A binder for this site on Rpo6, a subunit of the archaeal DNA-directed RNA polymerase, had to deal with a chemically mixed surface. A strand edge offered backbone hydrogen bonds, while the neighbouring helices and loops set hydrophobic side chains among charged ones. Covering the nonpolar groups therefore risked shutting charges away from water.

The target sequence was: MDFESREIAPQDSQVLIGPPTLTRFERARIIGSRSLQLSLGAPILVDSSKKFNDTISIAVEELNLKVLPISIRRILPNGLYQDIPIDWLK

The starting binder, a nanobody (VHH), was: EVQLVESGGGVVQPGRSLRLSCAASGFTFSGSEMHWVRQAPGKGLEWIGYIDDLGDKDYNPSLKSLVTISRDDSTNTLYLQMNSLRAEDTAIYYCAKIGIVIYGWLQAGGEPAWGKGTLVTVSS

Predicted complex (target, then binder):
């Protein structure tokens, strides 16, 4: 029996796969990827009135303020998945 | 190669407790986020909870009073403690690495993996 990737699309912004918050693994991957972008010259998306020491600190602030236009796809072992806009994860 | 092998399932009376084990190999278990999921007969997969590499945990809100996830990194073993079992908890239980894809402005991901499952039957 082939597994087919299938999206679960809830009607009420309900997170059905995983917790309603970002996991440490998800945070680490987001921060790592964004920090690399910033080190390569990507524009900073948060208020720079307060100076930051490094790109990791900037990425953390961007993620905490939820200003990154990203989504998280969480994939269960049988191929079911949910695409979760970052704004849903508090 | 990643391998996850669940054990500890069986027939159990309602109200009893059961602890499931998951033996992990083929990856760095101590650096991994691990999940439990289950599938009741005729139903889709239901996420139970997870434990991260530091031992922090979170659970499906509907189950969090009934389950506890733990890990032993010295033996590469994941555990699921289930209490006050009911007939609706009858399911195949799987330990899993859930796949993630981050997309949009960022591209990042990790691959899913799962075991064969262990059957828990709660019979009154």
């Amino acid at each position: 029996m082939d597994f087919e990737s299938r999206e679960i699309a809830p009607q009420d912004s309900q997170v059905l796969i995983g917790p309603p918050t970002l996991t440490r693994f998800e945070r680490a991957r987001i921060i790592g990827s964004r920090s690399l972008q910033l080190s390569l010259g990507a524009p900073i998306l948060v208020d720079s009135s307060k100076k930051f020491n490094d790109t990791i600190s900037i990425a953390v602030e961007e993620l905490n303020l939820k200003v990154l236009p990203i989504s998280i796809r969480r994939i269960l072992p049988n191929g079911l998945y949910q695409d979760i806009p970052i704004d849903w994860l508090k | 190669e990643v391998q996850l092998v669940e054990s500890g399932g069986g027939v159990v009376q309602p109200g009893r407790s059961l602890r499931l084990s998951c033996a992990a190999s083929g990856f760095t278990f101590s650096g991994s986020e691990m999940h439990w999921v289950r599938q009741a007969p005729g139903k889709g997969l239901e996420w139970i909870g997870y434990i991260d590499d530091l031992g922090d945990k979170d659970y499906n809100p509907s189950l969090k009073s009934l389950v506890t996830i733990s890990r032993d990194d010295s033996t590469n073993t994941l555990y699921l403690q289930m209490n006050s079992l009911r007939a609706e908890d009858t399911a195949i239980y799987y330990c899993a690495k859930i796949g993630i894809v981050i997309y949009g402005w960022l591209q990042a991901g990790g691959e899913p993996a799962w075991g064969k499952g262990t059957l828990v039957t709660v019979s009154s």

All structures and effects described here came from computational prediction, not measurement, and real binding may differ. Residues were numbered sequentially along each chain, without an antibody numbering scheme. Each step altered the working design, meaning the best binder up to that point, and was compared with it.

The first step made the replacement V101D in CDR3, where the valine shared a backbone hydrogen bond with R73 on the target strand. Predicted binding was weaker, and the variant could not be placed reliably on the target. Although an aspartate might seem a good partner for arginine, it favors strand geometry less than valine does and is costly to remove from water, which may have disturbed the pairing.

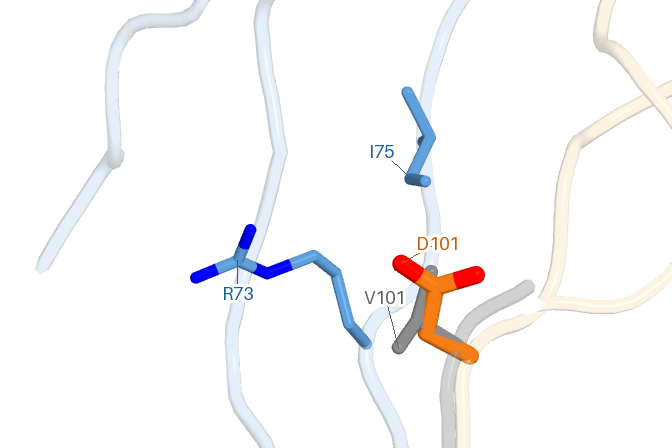
V101D beside target R73 and I75, with the old side chain in gray, the new one in orange and target residues in blue. The close-ups each come from a single predicted structure, whose polar contacts are dashed; the description keeps to bonds found in a majority of the models.

Y50H altered a CDR2 tyrosine that rested against target P19 and T23. The variant came out behind in the prediction. No dependable binding arrangement emerged, so the contacts could not show why the smaller, more polar ring was unfavorable.

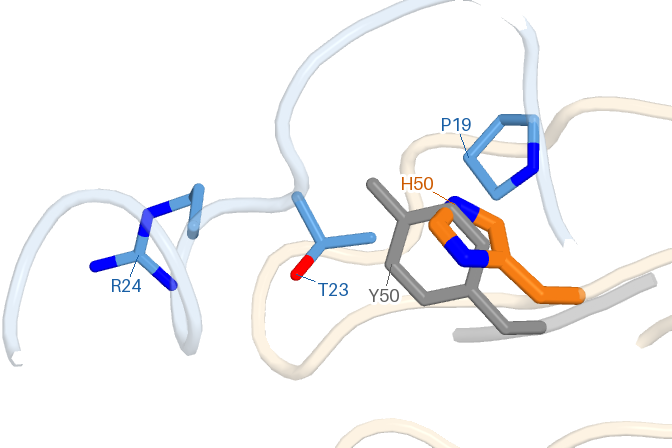
Y50H with target P19, T23 and R24.

The next step combined L54I in CDR2 with I100D in CDR3. The leucine had touched target R24, and the isoleucine had lain against F25 and E26 on a target helix. Predicted affinity fell, and the position of the binder became uncertain. L54I only changed the branching of a hydrocarbon, whereas I100D put a negative charge near an aromatic ring and a glutamate. The aspartate was thus the likelier cause, although this step did not separate the two.

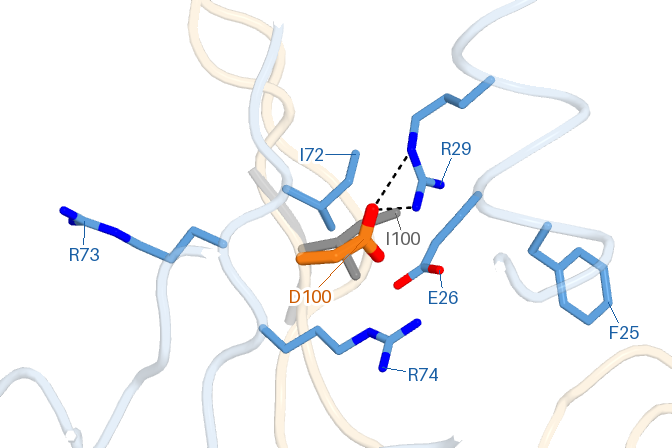
I100D among target F25, E26, R29 and I72 to R74.

A96F and I102L were then made together in CDR3. A96 had contacted target P77, while I102 had sat between R29 and I30 of the target helix and target I70 and I72. The pair was expected to hurt, and it yielded no trustworthy model of the complex. Phenylalanine may have been too bulky beside the proline, or leucine may have fitted poorly between helix and strand. The starting sequence remained the working design.

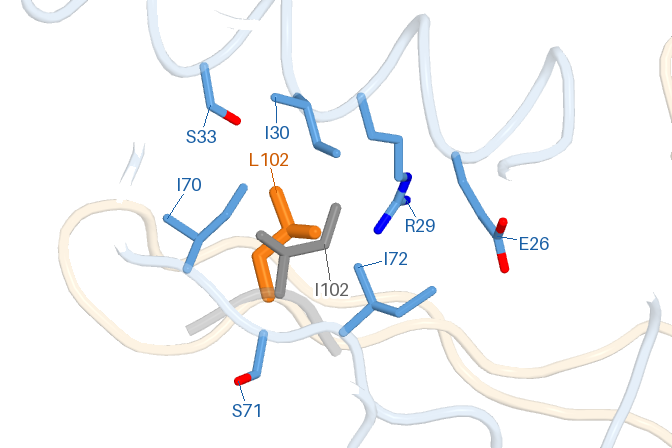
I102L with nearby target residues, including R29, I30, I70 and I72.

Another CDR3 step paired W105R with A108P. W105 had leaned on target L45 and P69, with its backbone hydrogen bonded to target Q37 and P69, while A108 had only grazed target R29. Predicted binding was far stronger, and both replacements entered the working design. R105 made no lasting target contact, but the backbone of P108 formed a hydrogen bond to R29. Binder V101 now packed against target R73 and I75, and binder Y103 against target S33. In exchange, Y103 lost its backbone bond to target S71, and binder I98 and I102 lost contact with target I75 and I70, respectively. The loop appeared to have settled differently, perhaps because proline restricted its backbone and arginine tolerated exposure to water. Neither replacement could be credited alone.

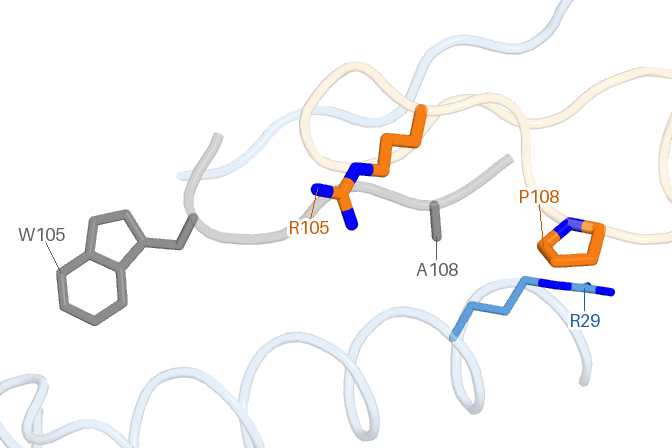
W105R and A108P near target R29, with the old binder superimposed on the new pose.

G99H added a side chain to a CDR3 glycine whose backbone was hydrogen bonded to that of target I75. The variant was expected to be a weaker binder. Histidine kept the bond and packed against I75, but binder V101 lost its own contact with that residue, and binder I98 and I102 parted from target I17 and R29. A large side chain here probably crowded its neighbours out of position.

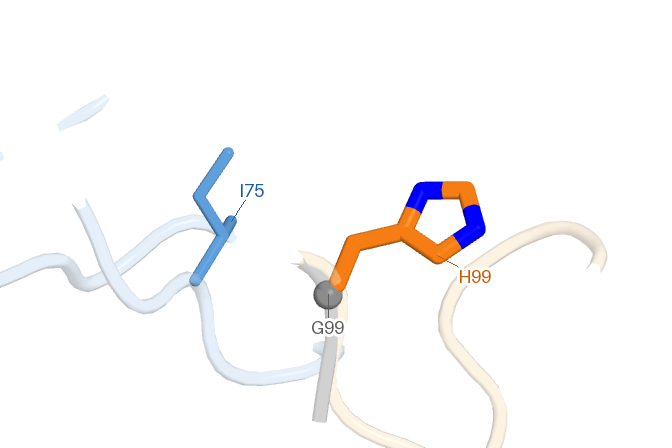
G99H next to target I75.

G31L in CDR1 was tested with Y50S in CDR2. The glycine had no persistent target contact, and the tyrosine covered target P19 and T23. Predicted affinity was about the same, and the pair was not kept. L31 found no steady partner, and S50 only brushed P19. Binder E33 lost contacts with target T23 and F25, while binder L45, D58 and I102 gained contacts with target L76, P20 and E26, respectively. These shifts may have offset one another, and the aromatic ring at position 50 seemed dispensable in this setting.

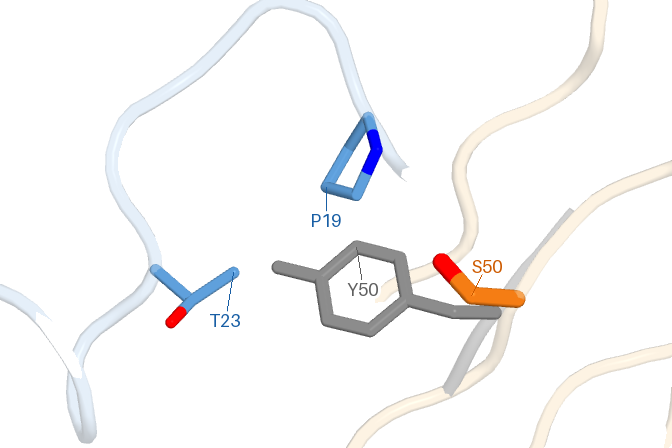
Y50S beside target P19 and T23.

The following step changed adjacent CDR3 residues through G99D and I100L. G99 had paired with the backbone of target I75, and I100 had touched target E26. The variant came out far behind in the prediction, with no well-defined placement on the target. As with histidine, aspartate may have lacked room at position 99, and leucine also removed the strand-favoring β-branch at position 100. Their separate shares were unknown.

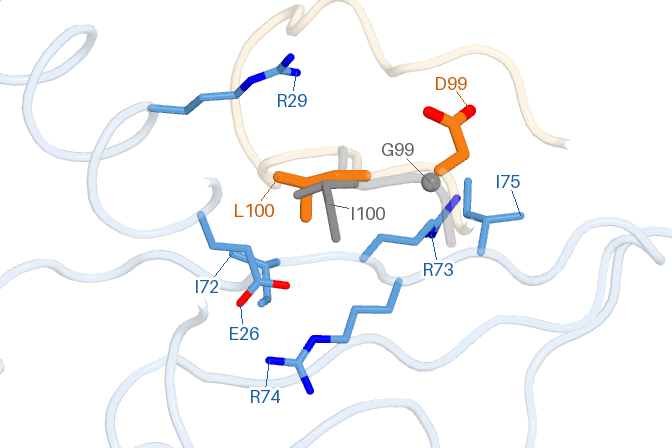
G99D and I100L with target E26, R29 and I72 to I75.

K57T replaced a CDR2 lysine that had no stable contact with the target. Predicted affinity rose, and T57 was carried forward. The threonine made no stable contact either, and the only change elsewhere was that binder I102 left target I72, so the contacts did not explain the gain. Removing a positive charge from a binder facing an arginine-rich site was one possible reason, and better support for the binder's own strand was another.

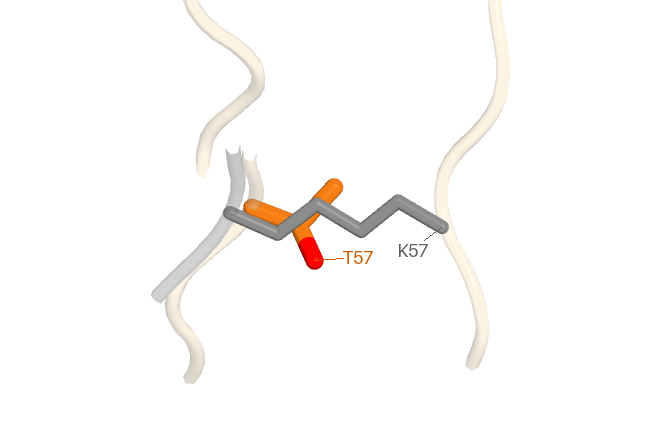
K57T, with no target residue close enough to be drawn.

Q107L altered a CDR3 glutamine lying against target F25 and R29. This replacement was expected to hurt. Leucine kept both contacts, but binder P108 lost its hydrogen bond to R29, binder E33 lost its bond to the F25 backbone, and binder I100 moved off F25. New packing by binder D53, I100 and I102 evidently did not compensate. A polar amide probably suited the charged end of R29 better than a hydrocarbon of similar size.

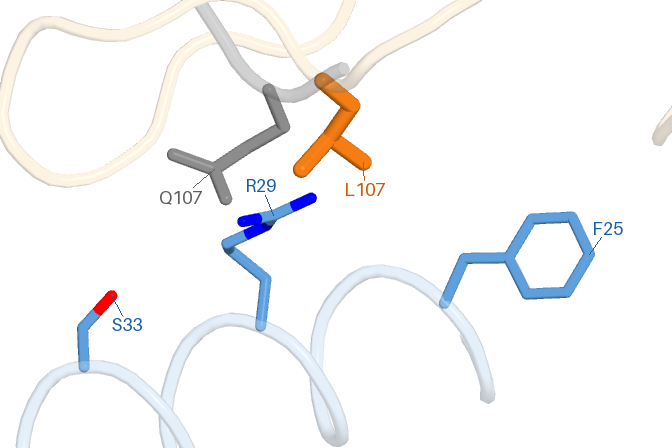
Q107L with target F25, R29 and S33.

Y50W enlarged the binder ring that lay over target P19 and T23. Predicted binding was essentially unchanged, so tyrosine stayed. Tryptophan touched the same residues. Binder D52 gained a salt bridge to target R24 and binder I98 reached target I75, while binder E33 lost its hold on target F25. Taken with the serine variant, this suggested that size at position 50 mattered little, leaving the earlier histidine result unexplained.

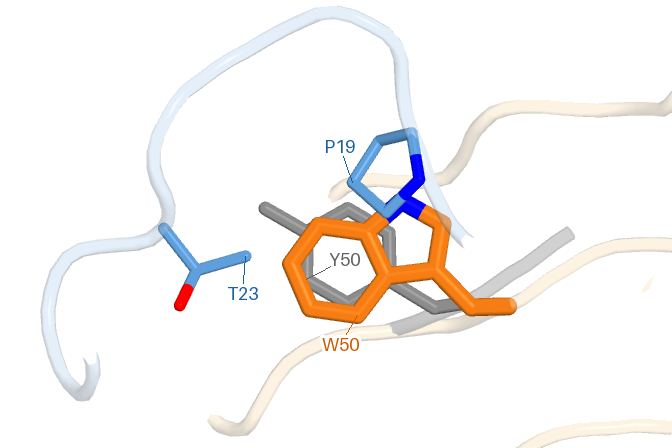
Y50W over target P19 and T23.

E33R reversed a charge in CDR1. The glutamate had packed against target T23 and F25, with hydrogen bonds to T23 and to the backbone of target R24 and F25. The variant came out ahead in the prediction and became the working design. Arginine retained only the packing against F25. Elsewhere, binder D52 formed a salt bridge with target R24 and binder I102 gained target E26 and I72, although binder P108 lost its hydrogen bond to target R29. Arginine can lie favorably against an aromatic ring, and removing an acid may also have eased repulsion from target E26 or freed D52 to approach R24. The glutamate's hydrogen bonds had been a poor guide to its predicted value.

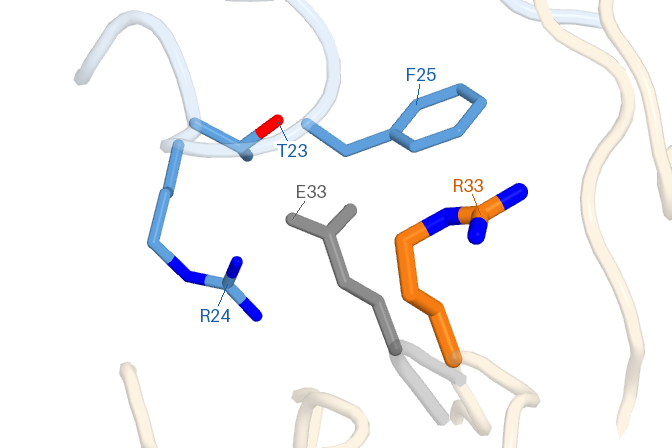
E33R beside target T23, R24 and F25.

Y103T shortened a CDR3 residue that spanned target S33, Q37 and I70. Predicted affinity fell. Threonine made only glancing contact with S33 and Q37, and the neighbouring binder I102 lost target E26. The small side chain was probably unable to cover the stretch of helix and loop that the ring had reached.

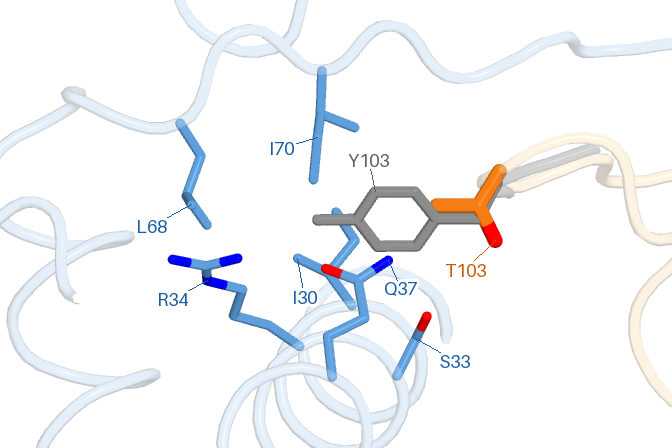
Y103T with surrounding target residues, including S33, Q37 and I70.

V101W was made where the binder's valine paired with the backbone of target R73 and nestled against R73 and I75. A weaker binder was expected from this change. Tryptophan preserved all of these interactions, so the contacts offered no explanation. Both it and the earlier aspartate lacked valine's compact, β-branched shape, which may have been what this strand position preferred.

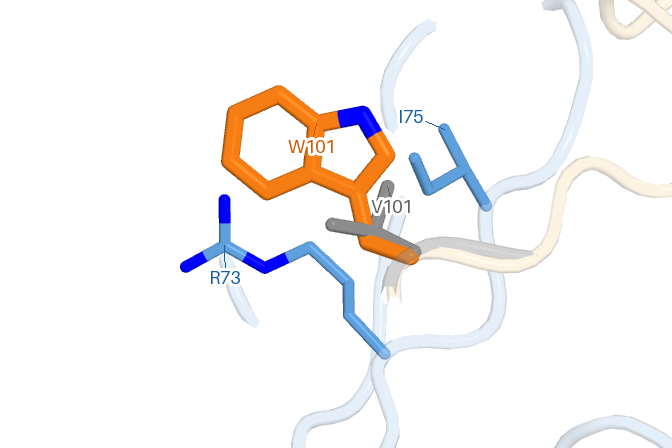
V101W against target R73 and I75.

I100D was next made alone, in a working design whose isoleucine contacted target F25, E26 and R74. Predicted binding was far weaker, and the binder no longer took up a reliable position. This isolated the aspartate from L54I, with which it had first appeared. The likely cost came from losing nonpolar packing and burying a carboxylate near E26, which the nearby R74 apparently could not offset.

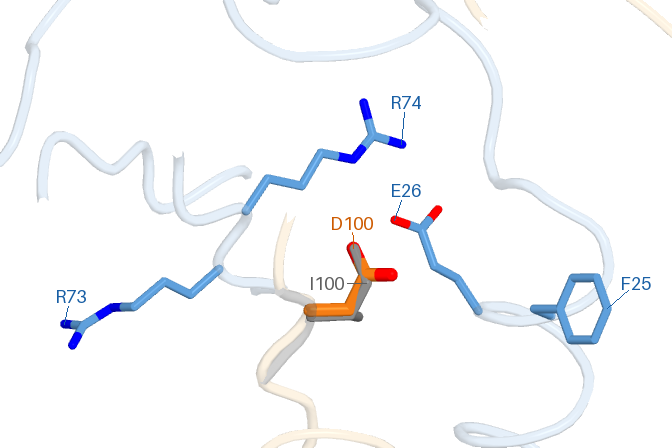
I100D with target F25, E26, R73 and R74.

A113S added a hydroxyl to an alanine at the end of CDR3 that lightly touched target P77. It was expected neither to help nor to hurt, and it was not retained. Serine was just as marginal a partner for P77, although binder I98 gained contact with target I75. The position was probably too peripheral for so small a change to matter.

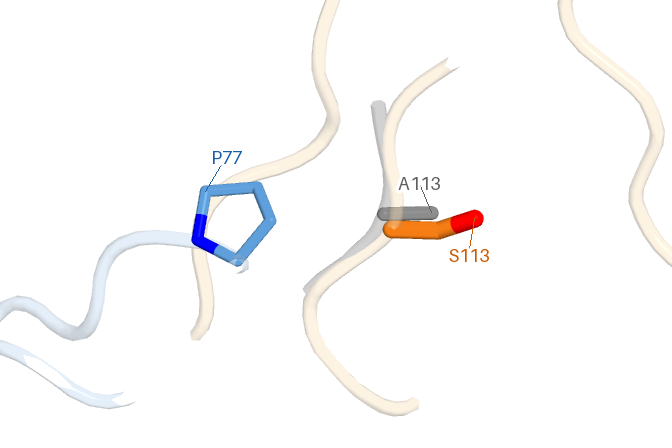
A113S near target P77.

Q107G removed a binder side chain that by then both packed against target F25 and R29 and hydrogen bonded to R29. The variant came out behind in the prediction. Glycine scarcely reached R29, which instead bonded to the backbone of binder I100 and R105. Together with the leucine result, this suggested that position 107 benefited from both the reach and the polar tip of glutamine.

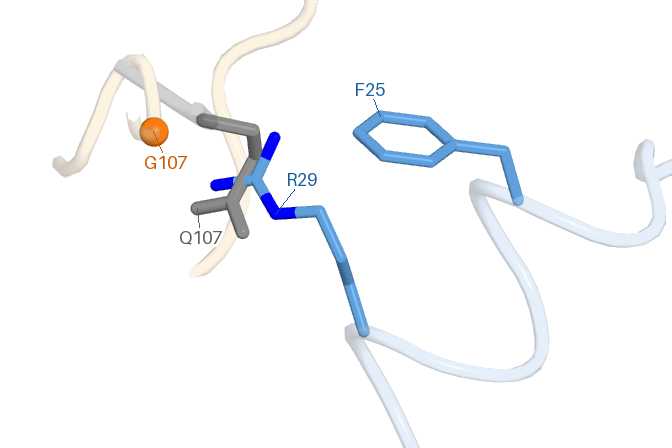
Q107G beside target F25 and R29.

Y103W introduced a larger ring where the binder's tyrosine met target S33, Q37 and I70. Predicted affinity held roughly level, and tyrosine was kept. Tryptophan maintained those contacts and extended to target I30 and R34. Binder I98 gained target I75, while binder I102 lost target E26. In light of the threonine variant, an aromatic ring seemed useful here, but enlarging it brought no clear benefit.

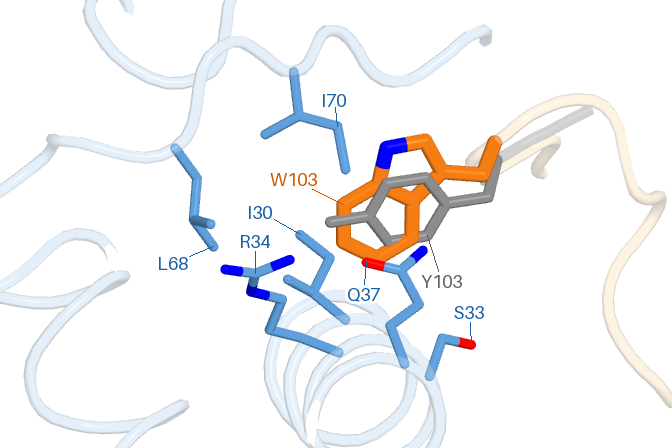
Y103W among target I30, S33, R34, Q37, L68 and I70.

The best design overall carried E33R, K57T, W105R and A108P, and its predicted binding was far stronger than that of the starting nanobody. Its interface was modelled with confidence.

Its sequence was: EVQLVESGGGVVQPGRSLRLSCAASGFTFSGSRMHWVRQAPGKGLEWIGYIDDLGDTDYNPSLKSLVTISRDDSTNTLYLQMNSLRAEDTAIYYCAKIGIVIYGRLQPGGEPAWGKGTLVTVSS

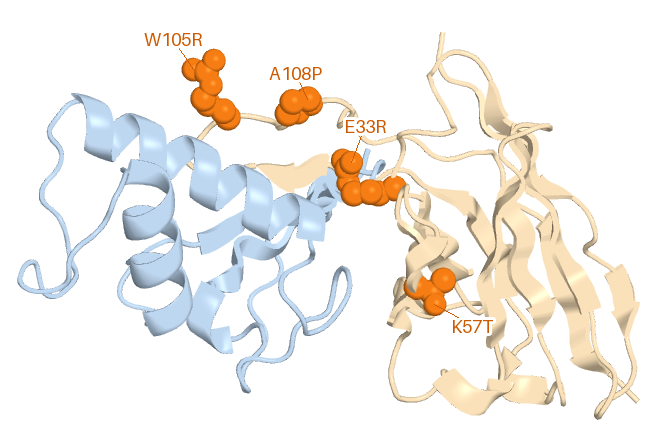
The whole final complex, with the target in pale blue, the binder in pale orange and the side chains that differ from the start as orange spheres.

Overall, the predictions favored a binder whose CDR3 paired with the target strand through the backbones of G99 and V101 while presenting hydrophobic side chains to the adjacent helix. The preferred residues were glycine at 99, β-branched hydrocarbons at 100 and 101, an aromatic ring at 103, and glutamine at 107 against target F25 and R29. Binder I102 bridged the target's helix and strand, and binder A96 met target P77, although these two were only varied together. Arginine at 105 and proline at 108 were favored as a pair. Outside CDR3, the predictions preferred threonine at 57 and arginine at 33 against target F25, with binder D52 and D53 positioned to form salt bridges with target R24. Position 50 accepted tryptophan, or serine alongside G31L, though not histidine in the starting design, and position 113 accepted serine. The changes to avoid, according to the predictions, were acids within binder positions 99 to 101, added bulk at 99 or 101, a short side chain at 103, and loss of the amide at 107.